# Exploring a nanobody interface on a DUF1659 protein

The surface this nanobody covers is made of a largely hydrophobic helix face, a neighbouring loop and nearby strand residues. It belongs to the target, a DUF1659 domain-containing protein from Bacillota, of which the sequence here may be a single domain.

Target sequence: MALSSTTIATDLVLVMDNGVGASGQVLTKARKYGAVKTTAVNNDIYAVAQIISGLQDQSLVAVQRKDTVEIENF

Starting nanobody, 118 residues: QVQLQESGGGLVQAGGSLRLSCAASAANTHFDVMGWYRQAPGKERAAAAAAFDFFPSQAADSVKGRFTISRDNAKNTVYLQMNSLKPEDTAVYYCAAFRLTGTFEDYWGQGTQVTVSS

Modelled complex:
Amino acid sequence: MALSSTTIATDLVLVMDNGVGASGQVLTKARKYGAVKTTAVNNDIYAVAQIISGLQDQSLVAVQRKDTVEIENF
Amino acid sequence: QVQLQESGGGLVQAGGSLRLSCAASAANTHFDVMGWYRQAPGKERAAAAAAFDFFPSQAADSVKGRFTISRDNAKNTVYLQMNSLKPEDTAVYYCAAFRLTGTFEDYWGQGTQVTVSS
Repeated sequence: MALSSTTIATDLVLVMDNGVGASGQVLTKARKYGAVKTTAVNNDIYAVAQIISGLQDQSLVAVQRKDTVEIENF
Repeated sequence: QVQLQESGGGLVQAGGSLRLSCAASAANTHFDVMGWYRQAPGKERAAAAAAFDFFPSQAADSVKGRFTISRDNAKNTVYLQMNSLKPEDTAVYYCAAFRLTGTFEDYWGQGTQVTVSS
């Protein structure tokens, strides 16, 4: 039994600063981008997030990478 | 040495189209991102669109559906197709190129004027 795993999809999620709520709490907004190359390295993903945040004119709070992995038995 | 040269700007009627081009003169240099920024009179420079080698192209919300960015890696050239132009699109458009080599490096063109008349 030889199990293997393959990343079949990668999504980028940008958590953006969305101002301050009525109680003074920091509000955030998530933006999800699909079709990221599954082989992309995290340094490049983070740099892309910074460029996209400039397009949105909003500050990044966090950058998240969501991978979907398929497990197969060969 | 990296030099970026924009072309294709000019005067156009509202509802019209323009195609901007930007060629990077840099032997043996690969850019991970090429994009377009614009600066309207009295405003700060803002990103309009970016094309990535490893990620789908993105455009600012204000131009989404109207502007399309593309690039020709063989010529180190990026294009901005601008359709359904509005007077509010009047700005100086700057080409930008970025290298993501663990250290962020940015390169900028001199800008090309786009004027949209009503």

Every structure and outcome here is computed, with the effect of each replacement inferred from a predicted interface rather than measured. Numbering runs sequentially along each chain and follows no antibody scheme.

At the start, the binder's CDR2 loop sets Phe52, Phe54 and Phe55 around the target's Val48, while Phe98, Leu100 and Phe104 of CDR3 lie along the same target helix. Each candidate is compared with the parent sequence, the best design up to that point.

## Leucine 100 to asparagine

Q: What happens when leucine 100, in CDR3, becomes polar asparagine?

A: Computed binding stays about level. Leucine rests on the target's Ala47, whereas asparagine hydrogen-bonds to the target's Asp44. Elsewhere, the binder's Phe54 gains a backbone hydrogen bond with target Lys37, but its Phe104 leaves target Ile51 and its Asp32 nears the like-charged Asp44. Gains and losses may cancel, and the parent sequence stands.

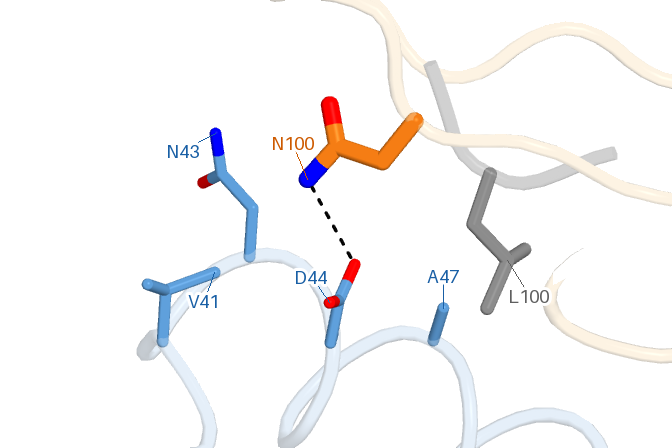
Leucine 100 to asparagine beside target Asp44 and Ala47, with the old side chain gray, the new one orange and the target's residues blue. In every panel, a dashed line is a polar contact in that particular model; the text goes by what most predictions agree on, which may be fewer bonds.

## Aspartate 53 to threonine

Q: Does changing aspartate 53 to threonine, which removes a charge from CDR2, matter?

A: Computed binding hardly moves. Aspartate only grazes the target's Lys37 and threonine makes no lasting contact, so the charge seems to contribute little. Aspartate stays.

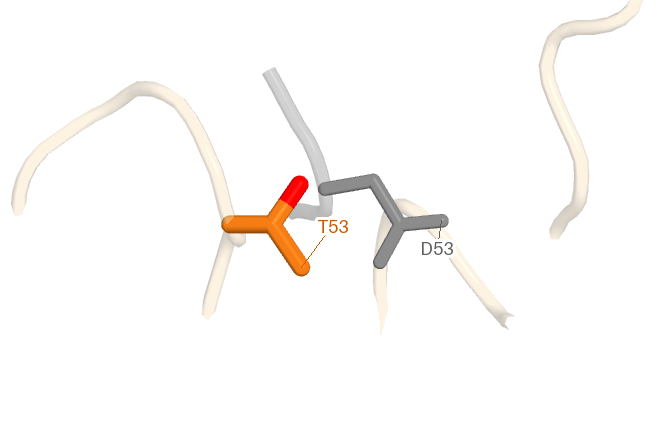
Aspartate 53 to threonine, with no target residue near enough to draw.

## Alanine 59 to histidine

Q: What comes of enlarging alanine 59, in CDR2, to histidine?

A: There is no real change in computed binding. Alanine brushes the target's Gln56, and histidine brushes both Leu55 and Gln56 without settling against either. The replacement is not kept.

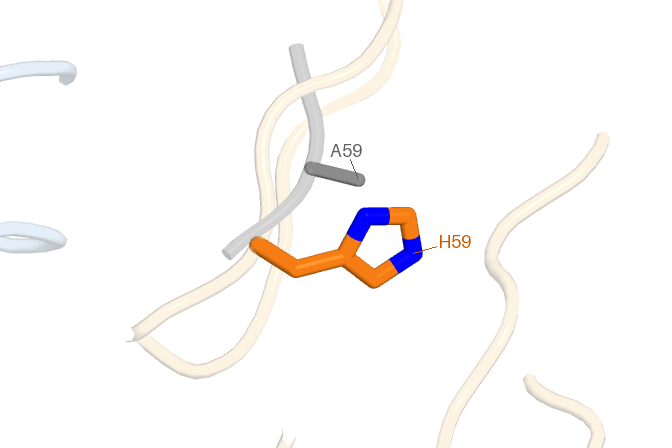
Alanine 59 to histidine, shown without target residues because none lies close enough.

## Phenylalanine 52 to tryptophan

Q: How does the interface respond to changing phenylalanine 52, in CDR2, to tryptophan?

A: Computed binding goes down. Phenylalanine lies against Val48 on the target helix, while the tryptophan candidate cannot be placed reliably. The larger double ring may not fit there, and phenylalanine remains.

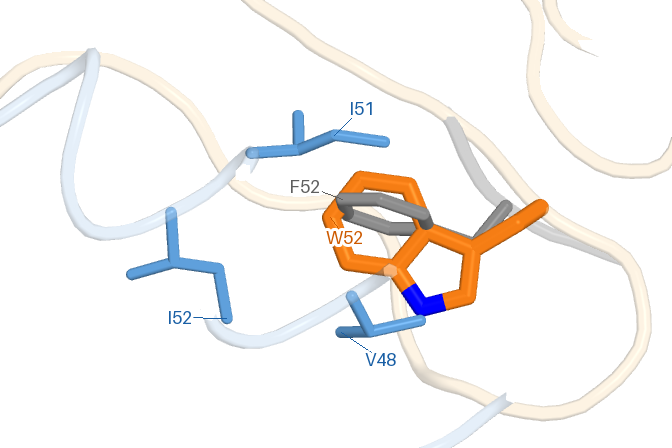
Phenylalanine 52 to tryptophan near target Val48, Ile51 and Ile52.

## Alanine 59 to tyrosine

Q: What about alanine 59 to tyrosine?

A: Computed binding is much as before. Alanine skims the target's Gln56, and tyrosine, like histidine, merely skims Leu55 and Gln56. This CDR2 position appears to be on the rim, where extra bulk buries little, and alanine stays.

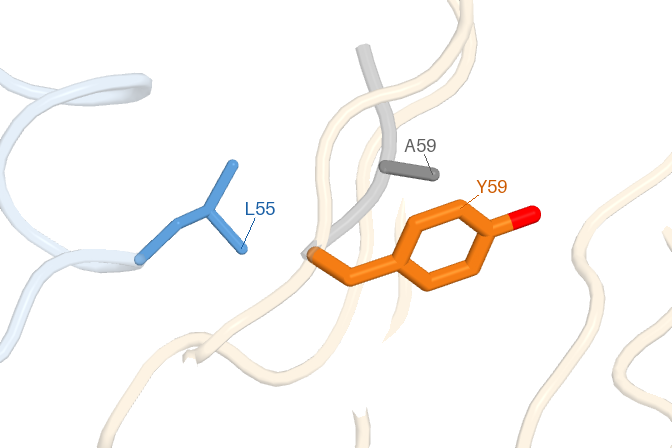
Alanine 59 to tyrosine near target Leu55.

## Leucine 100 to lysine

Q: With the target's Asp44 nearby, what does changing leucine 100 to lysine do?

A: It leaves computed binding roughly unchanged, though with some doubt. Leucine touches the target's Ala47, but the lysine candidate's position on the target is uncertain, so no salt bridge can be claimed. The parent sequence carries on.

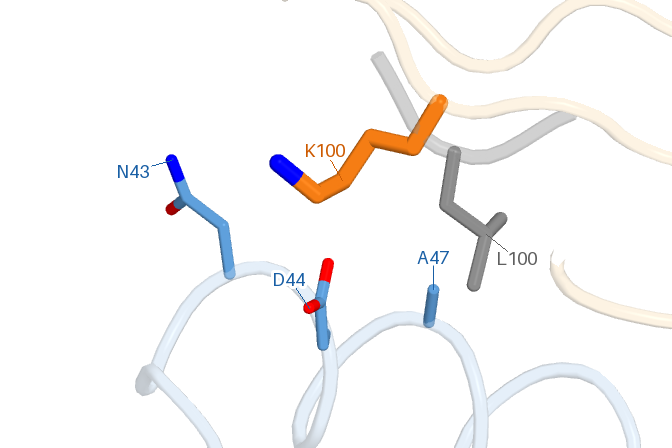
Leucine 100 to lysine beside target Asn43, Asp44 and Ala47.

## Phenylalanine 98 to methionine

Q: What follows from changing phenylalanine 98, in CDR3, to flexible methionine?

A: Computed binding holds steady. Both side chains lean on the target's Ile51, suggesting that this contact needs nonpolar surface more than a ring. The binder's Lys64 also approaches the like-charged target Arg31. Phenylalanine is retained.

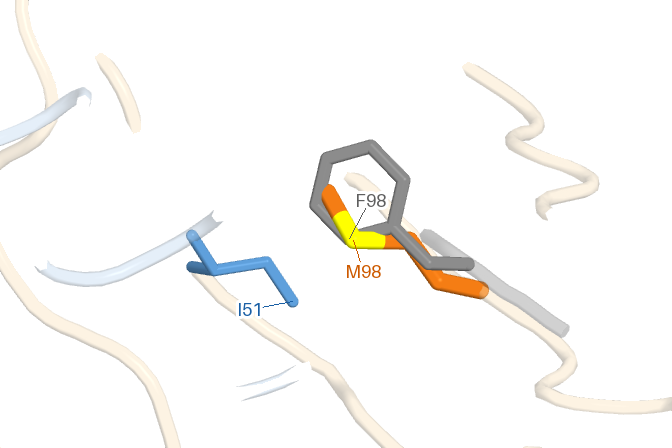
Phenylalanine 98 to methionine against target Ile51.

## Glutamine 58 to valine

Q: How does glutamine 58 to valine, in CDR2, fare?

A: Computed binding comes out about even. Glutamine lies against the target's Tyr33, but the valine candidate has no dependable placement, so contacts cannot explain the tie. Glutamine stays.

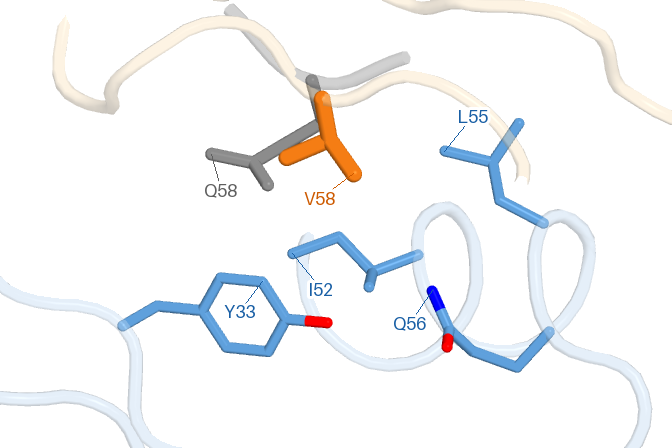
Glutamine 58 to valine near target Tyr33, Ile52, Leu55 and Gln56.

## Phenylalanine 55 to methionine

Q: What is the effect of changing phenylalanine 55, in CDR2, to methionine?

A: Computed binding goes up. Phenylalanine sits among the target's Leu12, Tyr33, Val36, Val48 and Ile52, where strand, loop and helix meet, and methionine keeps all but Val48. Next door, the binder's Phe54 gains packing against target Ala40 and Ile45 and a backbone hydrogen bond with Lys37, although the binder's Phe104 loses its hold on Ile51.

A slimmer, flexible side chain plausibly lets CDR2 settle more closely. This candidate becomes the parent sequence.

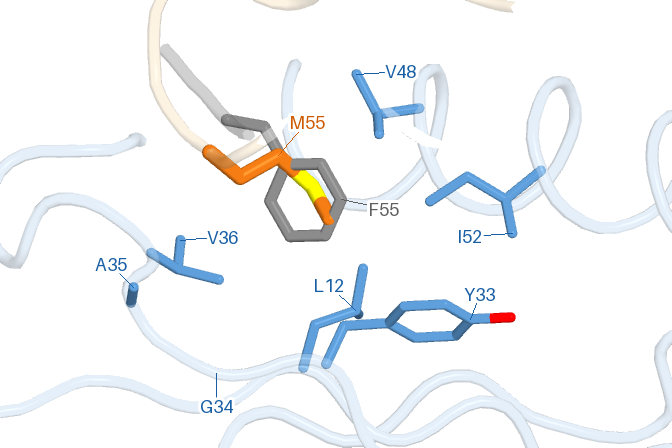
Phenylalanine 55 to methionine among target Leu12, Tyr33, Val36, Val48 and Ile52.

## Leucine 100 to phenylalanine

Q: With Met55 in the binder, what does leucine 100 to phenylalanine bring?

A: Up goes computed binding. In this parent sequence leucine touches the target's Asp44 and Ala47, and phenylalanine keeps both while reaching Val48. Asparagine and lysine made little difference on the earlier parent, so the gain probably comes from a broad nonpolar ring covering more of the helix. Phe100 is carried forward with Met55.

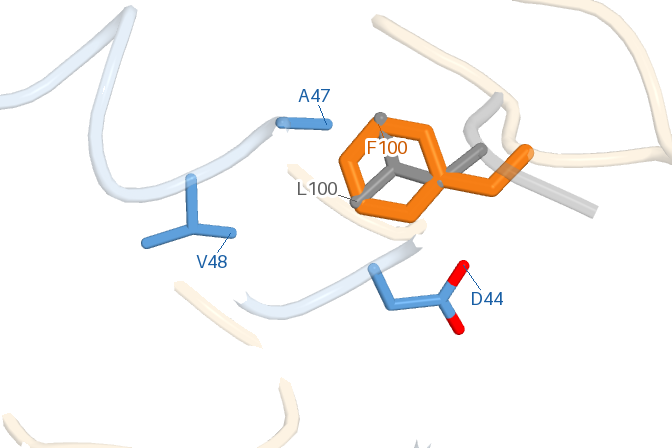
Leucine 100 to phenylalanine against target Asp44, Ala47 and Val48.

## Phenylalanine 98 to tyrosine

Q: Changing phenylalanine 98 to tyrosine adds only a hydroxyl group, so what happens?

A: Computed binding goes down. Either ring rests on the target's Ile51, so the contacts alone do not explain the drop. Since methionine was tolerated earlier, one possibility is that a polar group is costly at this nonpolar contact. Phenylalanine stays.

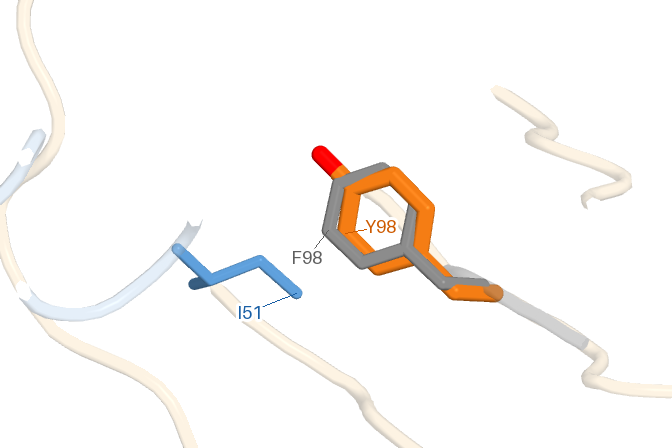
Phenylalanine 98 to tyrosine against target Ile51.

## Alanine 50 to serine

Q: And what does a hydroxyl do in CDR2, with alanine 50 to serine?

A: Little changes in computed binding. Alanine just reaches the target's Ile51, and serine makes equally faint contact with Ile51 and Leu55. Neither small side chain seems to bear much load, and alanine is kept.

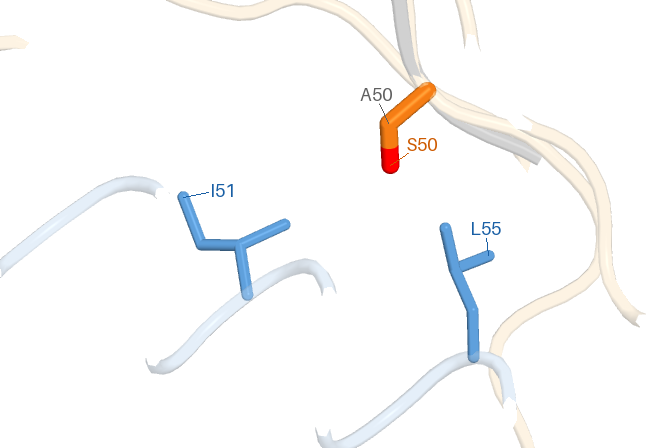
Alanine 50 to serine near target Ile51 and Leu55.

## Methionine 55 to tyrosine

Q: What results from putting a ring back into CDR2, with methionine 55 to tyrosine?

A: Computed binding goes down sharply. Methionine nestles among the target's Leu12, Tyr33, Val36 and Ile52, whereas the tyrosine candidate finds no convincing placement. The order of methionine, then phenylalanine, then tyrosine suggests a snug hydrophobic pocket that suits a bulky ring less well, especially one with a polar tip. Met55 remains.

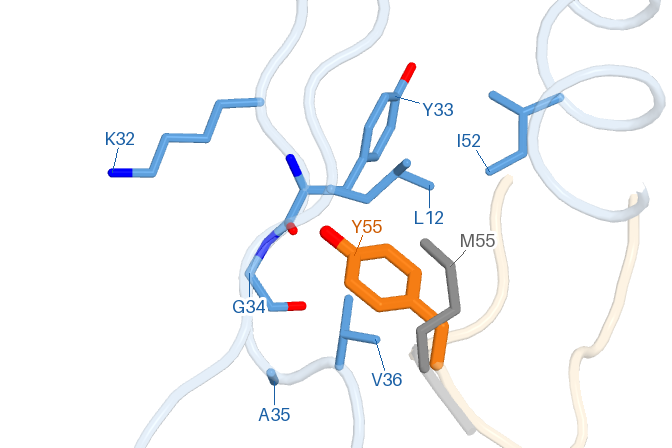
Methionine 55 to tyrosine, laid onto the parent sequence's pose, among target Leu12, Tyr33, Val36 and Ile52.

## Proline 56 to valine

Q: Where does proline 56 to valine, in CDR2, take the design?

A: It sends computed binding far down. Proline sits against Ala35 in the target's loop, and with valine the modelled complex becomes uncertain. The two are similar in size, so the likelier loss is proline's restraint on the backbone, which may position the binder's neighbouring Phe54 and Met55. Proline stays.

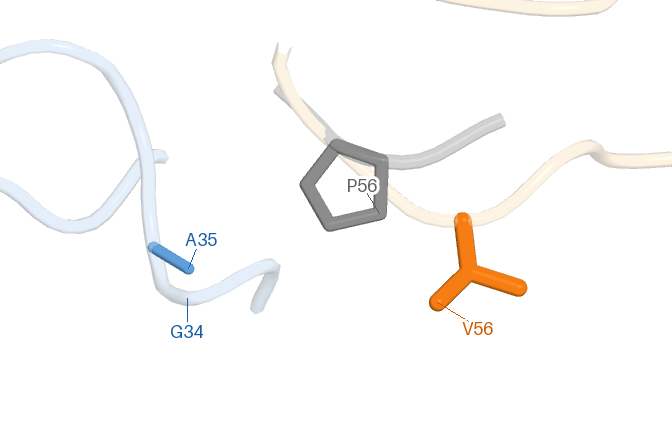
Proline 56 to valine beside target Gly34 and Ala35.

## Phenylalanine 54 to isoleucine

Q: What does trading a ring for a branched side chain do, with phenylalanine 54 to isoleucine in CDR2?

A: Computed binding goes up by a large margin. Phenylalanine spreads over the target's Val36, Lys37, Ala40, Asp44, Ile45 and Val48. Isoleucine packs only against Ala40, Ile45 and Val48, and preserves the backbone hydrogen bond with Lys37. Meanwhile the binder's Met55 gives up target Leu12 and gains Val48.

The compact side chain probably fits better between the target's loop and helix, even though it touches less. Ile54 joins Met55 and Phe100 in the parent sequence.

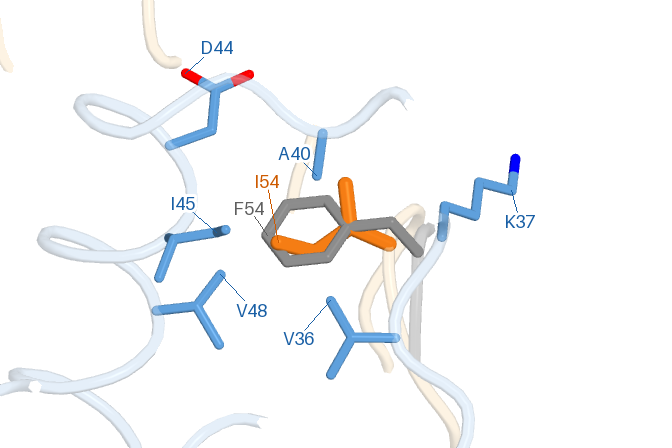
Phenylalanine 54 to isoleucine among target Val36, Lys37, Ala40, Asp44, Ile45 and Val48.

## Proline 56 to methionine

Q: How does a longer side chain behave, with proline 56 to methionine?

A: Computed binding goes down. Proline's contact with the target's Ala35 disappears, and methionine finds no stable partner. As with valine, the result fits a role for proline in shaping CDR2, and the parent sequence stands.

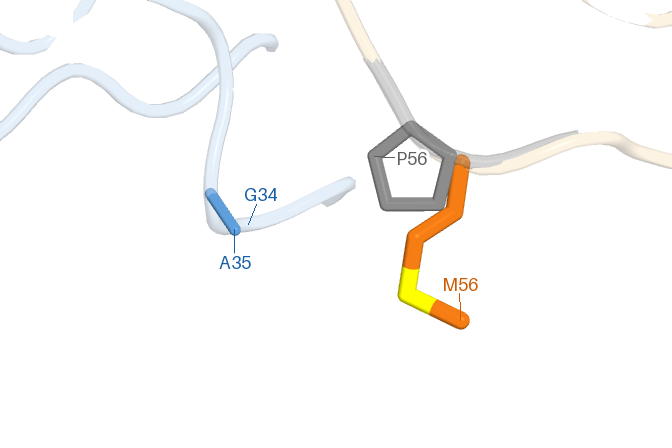
Proline 56 to methionine beside target Gly34 and Ala35.

## Glycine 102 to proline

Q: What does stiffening CDR3, with glycine 102 to proline, do?

A: Computed binding is essentially the same. Neither residue touches the target consistently, and a new contact between the binder's Ile54 and target Asp44 brings no evident benefit. Glycine is kept.

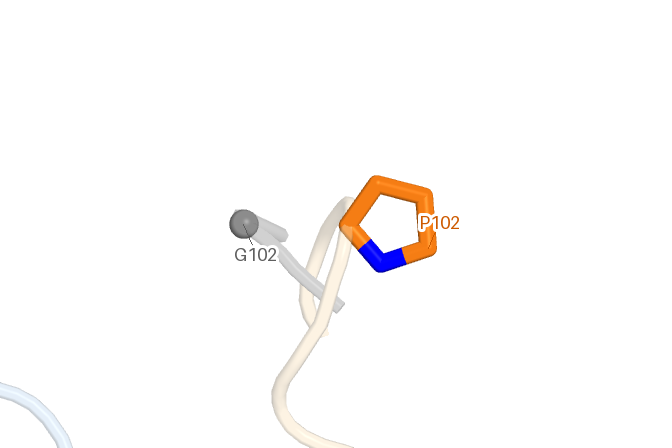
Glycine 102 to proline, with the old binder laid onto the new pose and no target residue near enough to draw.

## Phenylalanine 104 to aspartate

Q: What happens when phenylalanine 104, in CDR3, becomes charged aspartate?

A: Computed binding barely shifts. In this parent sequence phenylalanine only grazes the target's Ile51, so there is probably little to lose when aspartate makes no regular contact. The binder's Ile54 again picks up target Asp44. The replacement is not carried forward.

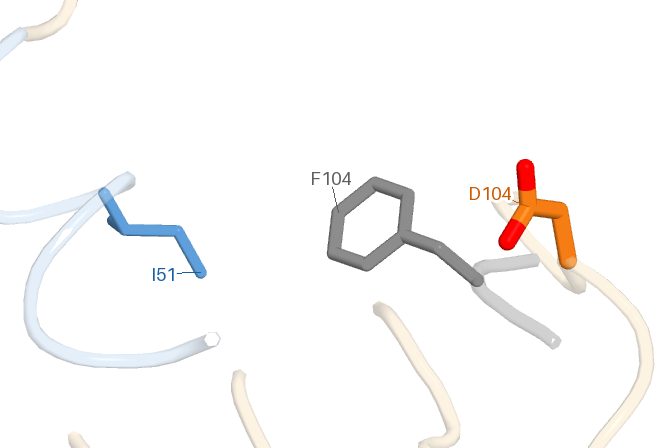
Phenylalanine 104 to aspartate near target Ile51.

## The resulting design

The best design combines phenylalanine 55 to methionine, leucine 100 to phenylalanine and phenylalanine 54 to isoleucine. Its computed binding is far above that of the start, and its interface is predicted with confidence.

Final sequence: QVQLQESGGGLVQAGGSLRLSCAASAANTHFDVMGWYRQAPGKERAAAAAAFDIMPSQAADSVKGRFTISRDNAKNTVYLQMNSLKPEDTAVYYCAAFRFTGTFEDYWGQGTQVTVSS

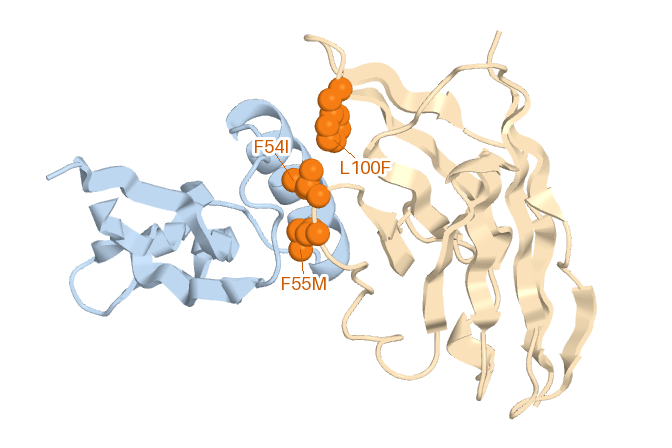
The whole final complex, with the target pale blue, the binder pale orange and the side chains that differ from the start as orange spheres.

## What this target wants from a binder

The predictions favor well-fitted nonpolar side chains around the target's Val48, which the binder's Phe52, Ile54, Met55 and Phe100 all touch. Binder position 54 does best with compact isoleucine, its backbone bonded to target Lys37. Position 55 favors flexible methionine among target Tyr33, Val36, Val48 and Ile52, followed by proline at 56 against target Ala35.

Along the target helix, the predictions favor phenylalanine at binder positions 52 and 100, and a nonpolar side chain at 98 against target Ile51. The binder's Val33, Ala47 and Gln58 add packing, and its Asp61 forms a salt bridge with target Arg31. Like charges remain close between binder Asp32 and target Asp44, and between binder Lys64 and target Arg31, but no candidate replaces those residues.

In the binder, the predictions argue against tryptophan at 52, tyrosine at 55 or 98, and giving up Pro56. The replacements tried at 50, 53, 59, 102 and 104, all with faint or no target contact, change little. Computed binding here seems to depend on how well the central hydrophobic side chains fit, more than on how large they are.